# Molecular recognition of a NIPSNAP domain by a minibinder

The target is a NIPSNAP domain-containing protein from Protostomia.

Target sequence: MALSSKETVYEIQFHAVKPEYMEEYINQFSTFQQLMKEKDTGAELVGSFTVEIGDQDEAVHLWSYSGGYPVLNKANTIYRTDADFLEFRKKRNMMLRSRRNQILLAFSFWPPIQPREPSHIYELRTYTLKPGTMYEWGNCWAKGIKYRQYNNEPVAGFFSQIGDLSRCEHIWAYKDLQTRKETREAAWNRPGWDECVSYTVPLIRHMKSRILIPTPFSPLQ

Starting binder sequence: MDFSKFGDQELEDYAEWAIDQIENPDSLATEEEKDQLERDLRKYIQHLKDNGYTKLLRDLLNRLV

Structure prediction before any mutation:
Amino acid sequence: MALSSKETVYEIQFHAVKPEYMEEYINQFSTFQQLMKEKDTGAELVGSFTVEIGDQDEAVHLWSYSGGYPVLNKANTIYRTDADFLEFRKKRNMMLRSRRNQILLAFSFWPPIQPREPSHIYELRTYTLKPGTMYEWGNCWAKGIKYRQYNNEPVAGFFSQIGDLSRCEHIWAYKDLQTRKETREAAWNRPGWDECVSYTVPLIRHMKSRILIPTPFSPLQ
Amino acid sequence: MDFSKFGDQELEDYAEWAIDQIENPDSLATEEEKDQLERDLRKYIQHLKDNGYTKLLRDLLNRLV
Repeated sequence: MALSSKETVYEIQFHAVKPEYMEEYINQFSTFQQLMKEKDTGAELVGSFTVEIGDQDEAVHLWSYSGGYPVLNKANTIYRTDADFLEFRKKRNMMLRSRRNQILLAFSFWPPIQPREPSHIYELRTYTLKPGTMYEWGNCWAKGIKYRQYNNEPVAGFFSQIGDLSRCEHIWAYKDLQTRKETREAAWNRPGWDECVSYTVPLIRHMKSRILIPTPFSPLQ
Repeated sequence: MDFSKFGDQELEDYAEWAIDQIENPDSLATEEEKDQLERDLRKYIQHLKDNGYTKLLRDLLNRLV
């Protein structure tokens, strides 16, 4: 089974923000994402978040590039050469401690990213897997993801193409932390969930969980 | 590792140790240590299943998935 059936590529960005600059950073990023549209880059913001629990003082942004690498290349060319983006980068660089990104593909079996009612919290689960086991991970999750769907909790699932390899990013939405706890526990009442988890957990070399709060301009609220 | 020799507290202690290794990657230094953890976890999971440690198994797996 193909792990991805789409040409769209995604980019996830992790910006470590100096705490005294977080408010200004969010305001500047709001302007920046509008510039990405105005300059016709082809990049689309899918979600924009700050980390409430986990790596605090961090912003997480998810972008899509419909049409794949040609669109990503166009966007990067504009981003690197346009004077307004040069000015943005000067301001942004002063506000960050560091930044990292990855280019991702969406798992074919993950539900499509869909709008939802406002006032959700999100969880980003980052998994670094044993090298060479992404297909095994994807095949198990393709069978098991149904056991985690009650109220559109699965938002998106990705695997890395460029950046930290053997990496997966799973995004979930919940009303609140208590609902997260209850929903995750309820999966164990569905026969088959235990087999999926029993097989996949040993593949994990490292995992990290972040609770995310959408920024005001995030398309995912 | 032979989990049939572990009492209940030792099995609980192993679960917390294993979770820590996965959440804090600096604790295992080499790829062989990481590979051994995978192999031991598969044995551990099977041992918990075979002996009816349903709650402990769910607690371990749910924290990591």

All structures and binding outcomes described here are computed predictions, not experimental measurements.

## Contacts along the three helices

The first design carries T30S/R63E. The binder's Thr30, in a loop, has no lasting target contact, while Arg63, in helix 3, grazes the target's Arg125 and Met207. The pair is predicted to improve binding and becomes the template for further substitutions. Ser30 stays off the interface, and Glu63 makes a backbone hydrogen bond to the target's Arg125. Removing a positive charge near that arginine may help, although neither substitution is tested alone.

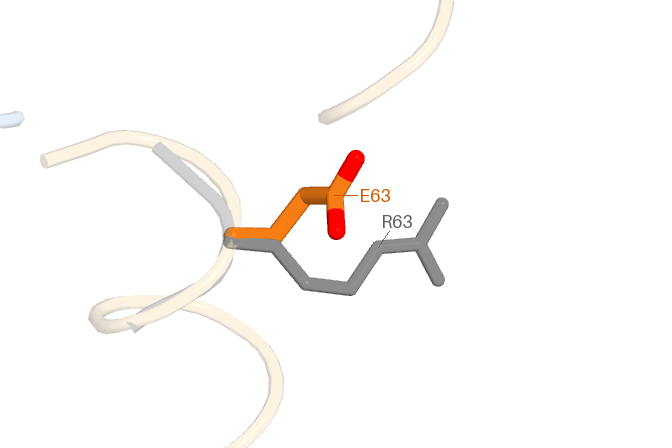
R63E, with no target residue near enough to draw; close-ups show old side chains in gray, new ones in orange and target residues in blue. Throughout, dashed lines are the polar contacts of just the one model drawn; a bond that most other predictions lack is treated as absent in the text.

In E38A/R58F/L61P, the binder's Glu38 starts out salt-bridged to the target's Lys130 and against Pro202. Arg58 rests on the target's Trp188, and Leu61 on Trp188, Val197, Ser198 and Val201. The design ranks far lower, with no reliable binding pose. Proline probably disrupts helix 3, and alanine cannot keep the salt bridge.

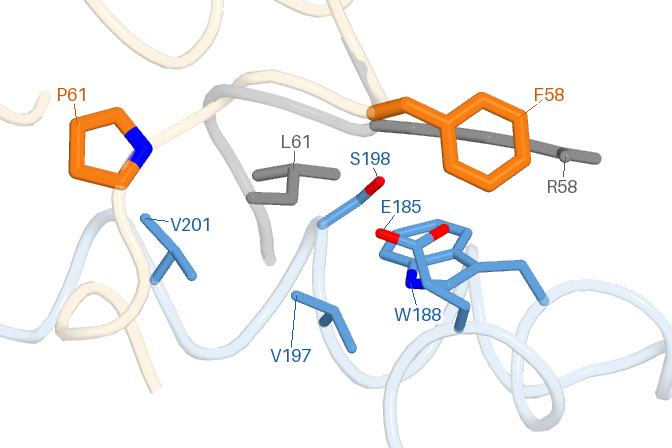
L61P and R58F, overlaid on the earlier pose, with target Trp188, Val197, Ser198 and Val201.

I22M/E63L alters the binder's Ile22, which lies against the target's Ile204, His206 and Met207 and pairs with the Met207 backbone, along with Glu63, the partner of target Arg125. It is predicted to destabilize the complex greatly. Both backbone bonds survive, but Met22 touches only Met207, suggesting that branched isoleucine fits this surface better. The lost negative charge may also matter.

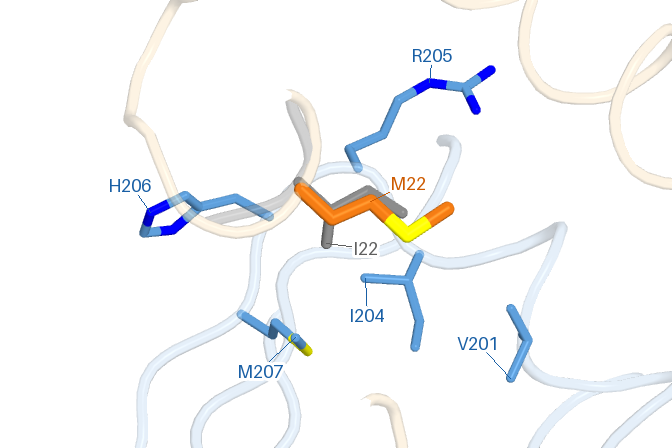
I22M beside target Ile204, His206 and Met207.

## The binder's C-terminus and its other contacts

E31D/R42K/V65A changes the binder's Glu31, which brushes the target's Arg205, and Arg42, which touches Pro202 and hydrogen-bonds to the Tyr199 backbone. It also shortens the terminal Val65, whose side chain sits among the target's Trp141, Trp193 and Val197 while its backbone bonds to Arg125 and Tyr127. The combination is predicted to be strongly deleterious. Asp31 loses contact, Lys42 loses the hydrogen bond, and Ala65 reaches neither tryptophan, despite an added backbone bond to target Arg184. An underfilled hydrophobic pocket is one likely cost.

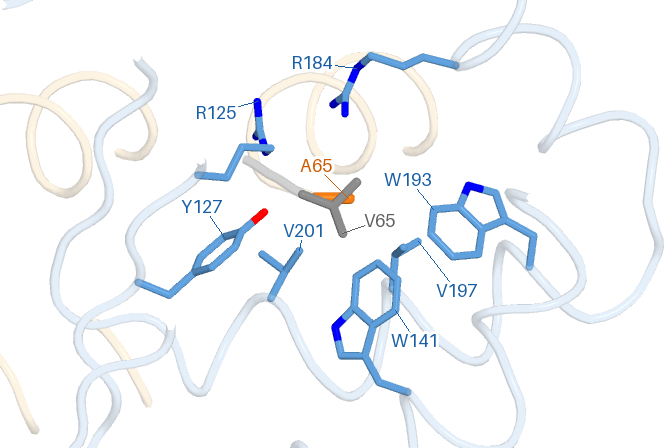
V65A among target Trp141, Trp193, Val197, Arg125, Tyr127 and Arg184.

The template's Asp35 forms a salt bridge with the target's Arg205, and its Asn62 hydrogen-bonds to Arg184 and Trp188, also leaning on the latter. Replacing both, in D35V/N62F, is predicted to impair binding severely. No dependable pose emerges, perhaps because neither new side chain can make polar bonds.

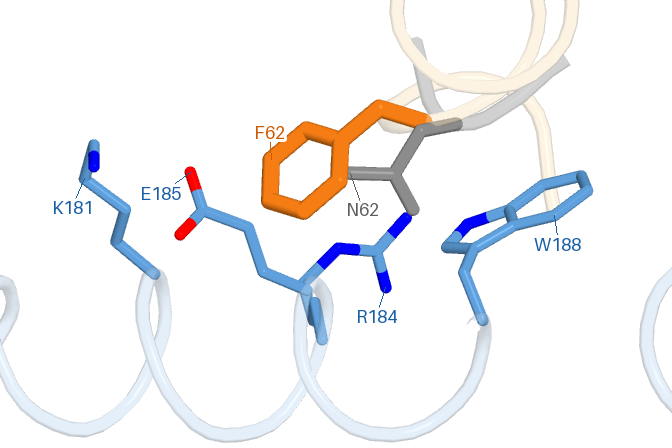
N62F near target Lys181, Arg184, Glu185 and Trp188.

K49L/V65Y replaces the binder's Lys49, hydrogen-bonded to the target's Ser198, and puts a large ring in place of the pocket-bound Val65. This design ranks much lower, and its placement is uncertain. Tyrosine may be too large for the pocket, while the leucine side chain cannot bond to the serine.

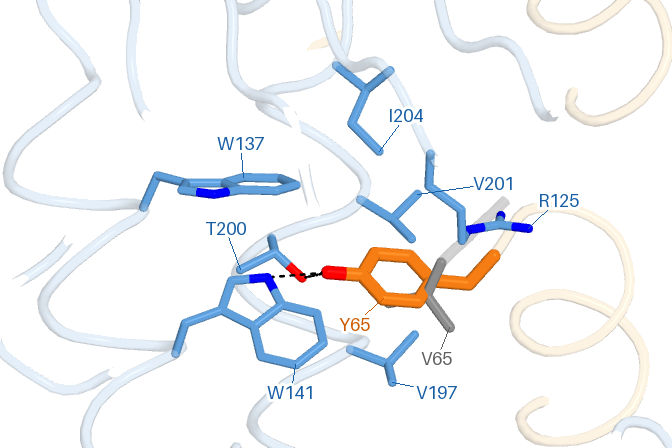
V65Y with target Arg125, Trp137, Trp141, Val197 and Val201.

Next comes E23D/P25V/R58D. The binder's Glu23 makes a backbone hydrogen bond to the target's His206, Pro25 rests on the same histidine, and Arg58 lies on Trp188. A large destabilization is predicted, without a trustworthy pose. Valine may loosen the loop that proline constrains, and aspartate is probably too short to cover the tryptophan.

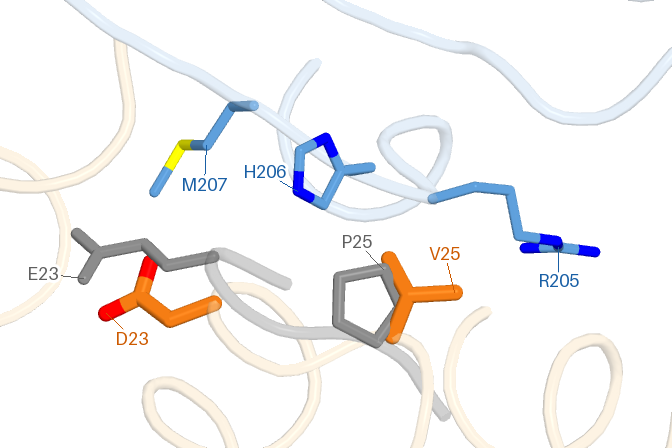
E23D and P25V beside target Arg205, His206 and Met207.

R58Y/V65D revisits the binder's contact with target Trp188 and its valine in the tryptophan-lined pocket. The result ranks far below the template. Tyr58 still touches Trp188. Asp65 gains salt bridges to the target's Arg148 and Arg184 but loses Trp141 and the bond to Arg125. The new ion pairs may not repay the cost of placing a charge among hydrophobic residues.

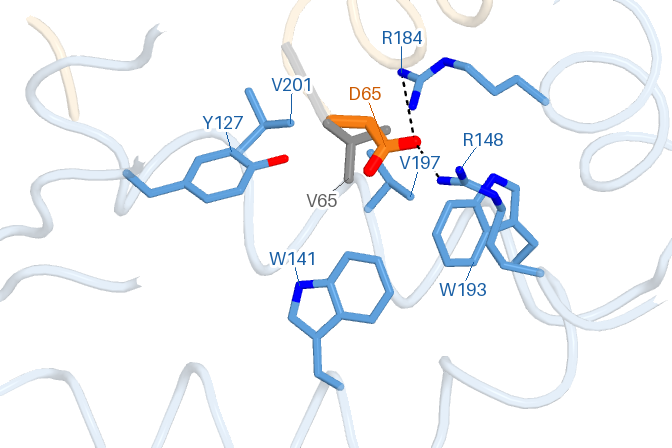
V65D with target Tyr127, Trp141, Arg148, Arg184, Trp193 and Val197.

## The last turn of helix 3

D35S/L64I changes the binder's Asp35, paired with the target's Arg205, and Leu64, which touches Val201 and makes a backbone bond to Arg125. Binding is predicted to be greatly impaired. Ser35 only skims Arg205. Ile64 adds contacts with the target's Tyr127 and Met207, and the binder's Glu63 pairs with target Arg180, but the binder's Leu61 leaves Trp188 and Ser198. The lost salt bridge and a shifted helix 3 could both contribute.

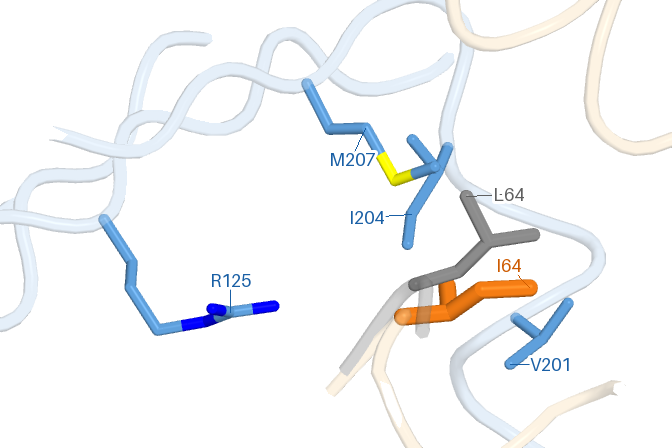
L64I among target Arg125, Val201, Ile204 and Met207.

R42M/L64V again replaces the binder's Leu64, together with Arg42, the partner of the target's Tyr199 backbone and Pro202. It is predicted to be highly deleterious. Met42 keeps only Pro202. Val64 makes the same contacts as isoleucine, and the binder's Leu61 now leaves the target's Trp188, Ser198 and Val201. The repetition suggests that β-branching at position 64 unsettles helix 3, even as it adds local contacts.

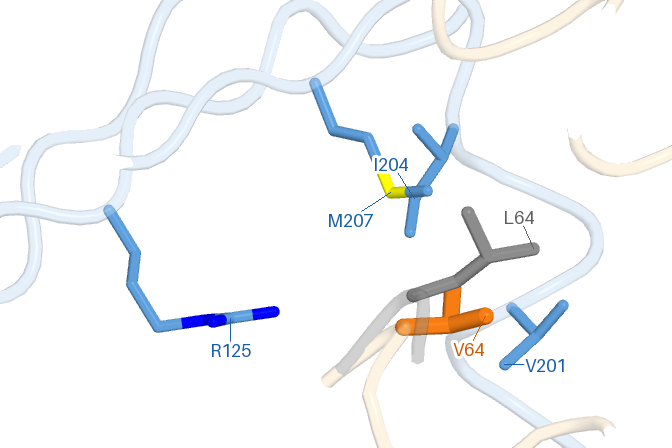
L64V with target Arg125, Val201, Ile204 and Met207.

I22V/L61Q/N62H alters the binder's Ile22, beside the target's His206 and Met207, and Leu61 and Asn62, both against Trp188. The design is predicted to destabilize the complex substantially and yields no credible pose. Glutamine brings a polar group to a largely hydrophobic patch, a plausible cause, though the other substitutions may share responsibility.

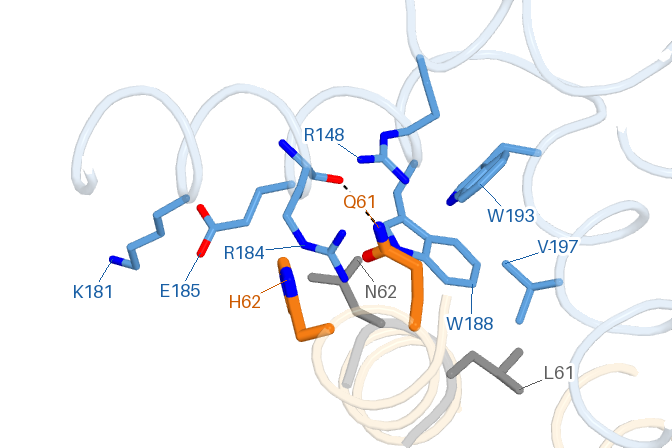
L61Q and N62H near target Arg184, Trp188, Trp193 and Val197.

## The helical bundle and the face of helix 2

A18V/L37F/L57A changes one residue in each binder helix, none in steady contact with the target. It is predicted to be beneficial, and all three substitutions join the template. The new residues also stay off the interface. Elsewhere, the binder's Lys49 gains a salt bridge to the target's Asp194, while Ile22 loses Ile204. Repacking of the binder may position its helices better, but the contacts do not establish the cause.

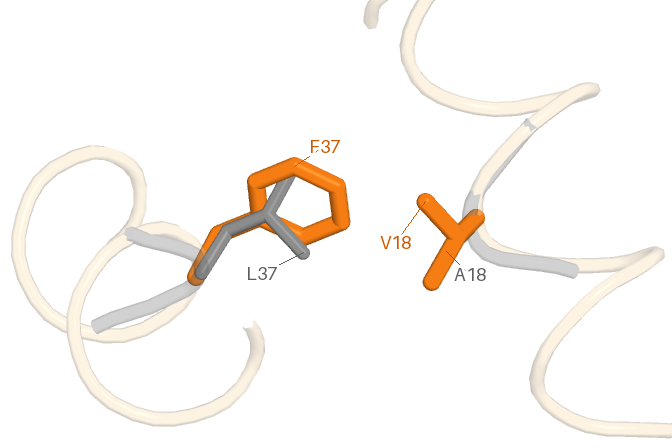
A18V and L37F, with no target residue close enough to show.

P25L/K49E replaces the binder's Pro25, on the target's His206, and Lys49, now bonded to both Asp194 and Ser198. This design ranks far lower. Glu49 keeps Ser198 but loses the salt bridge and probably repels Asp194. Leu25 moves to the target's Arg205, and although the binder's Asp26 gains a backbone bond there, Ile22 loses its own to Met207.

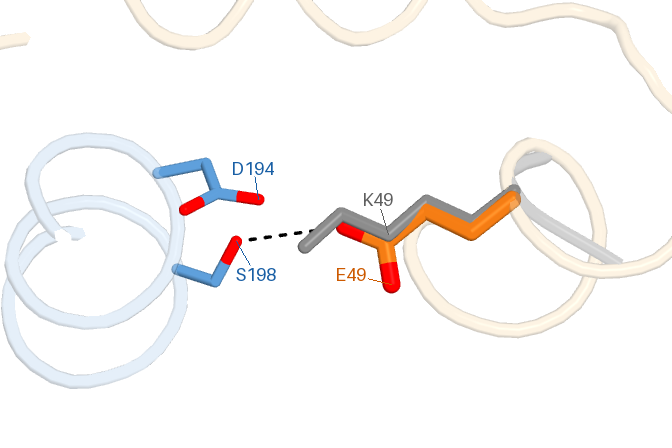
K49E beside target Asp194 and Ser198.

E23Q/E38R/E63D changes three binder glutamates, which respectively engage the target's His206, Lys130 and Arg125. It is predicted to impair binding sharply, leaving the pose unresolved. Arg38 would set a positive charge against the target's Lys130, the most obvious of the possible liabilities.

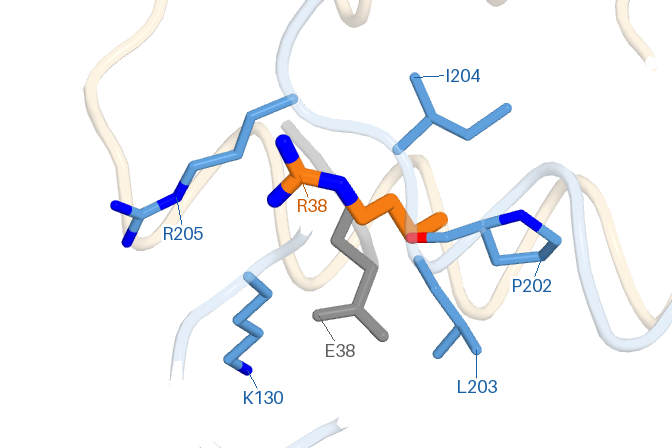
E38R near target Lys130, Pro202 and Arg205.

In D35S/L41F/R42E, the binder's Asp35 begins paired with the target's Arg205, while Leu41 and Arg42 both rest on Pro202. The predicted effect is strongly deleterious. Ser35 loses contact, Phe41 moves to the target's Val201, and Glu42 hardly reaches Pro202. The binder's Glu38 picks up Arg205 but leaves Pro202, and its Lys49 loses Asp194, suggesting a displaced helix 2.

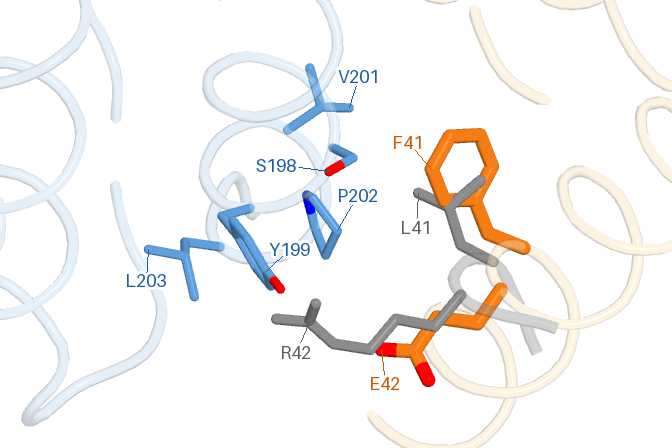
R42E and L41F with target Ser198, Tyr199, Val201 and Pro202.

E31D/L41F shortens the binder's Glu31, salt-bridged to the target's Arg205 in this template, and enlarges Leu41 on Pro202. It too ranks much lower. Asp31 loses contact, while Phe41 spreads over the target's Ser198, Val201 and Pro202. As in the previous design, the binder's Leu61 loses Ser198, so the ring may crowd its neighbors. Both designs also remove a link to target Arg205, leaving phenylalanine's share uncertain.

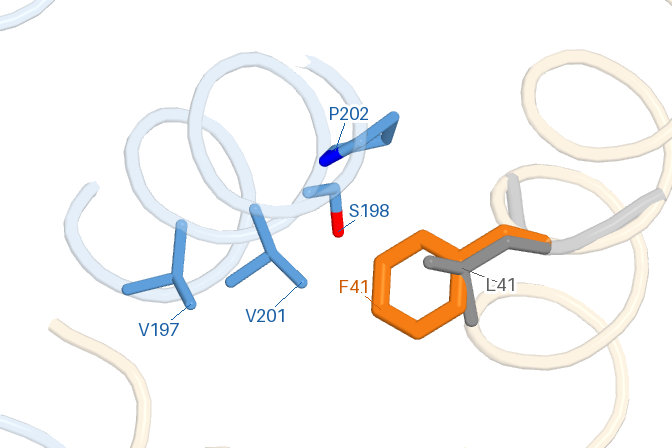
L41F, with the earlier binder overlaid on the new pose, beside target Val197, Ser198, Val201 and Pro202.

## The complete interface

The best design carries A18V/T30S/L37F/L57A/R63E. It ranks far above the starting binder, and its interface is predicted with confidence.

Final binder sequence: MDFSKFGDQELEDYAEWVIDQIENPDSLASEEEKDQFERDLRKYIQHLKDNGYTKLARDLLNELV

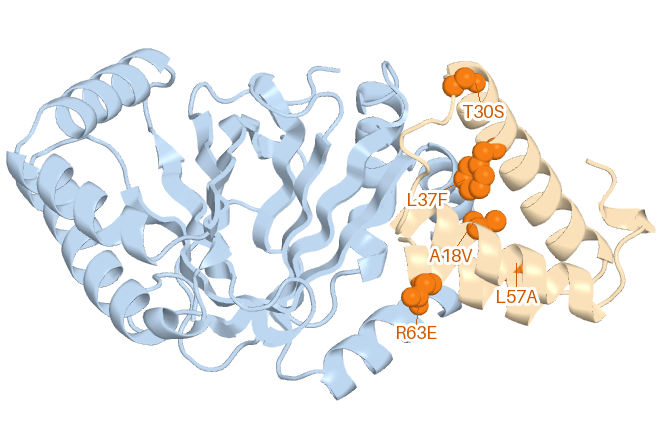
The final complex, with the target in pale blue, the binder in pale orange and side chains that differ from the start as orange spheres.

Every design combines substitutions, so individual preferences remain inferences. The predictions favor a binder whose helix 3 ends in aliphatic residues: Leu61 on the target's Trp188 and Val197, Leu64 on Val201, and Val65 in the pocket of Trp141 and Trp193. Around them, the binder's Arg58 and Asn62 cover target Trp188, and Glu63 sits near target Arg125.

On helix 2, they favor complementary charges: the binder's Glu31 and Asp35 for target Arg205, Glu38 for Lys130, and Lys49 for Asp194. The binder's Leu41 and Arg42 cover target Pro202, while Ile22, Glu23 and Pro25 hold the target strand at His206 and Met207.

The predictions disfavor reversing or removing the helix 2 charges, proline or a polar residue at binder position 61, β-branching at 64, a ring at 41, and a smaller, bulkier or charged residue at 65. They favor keeping these contacts intact and refining the positions around and behind them.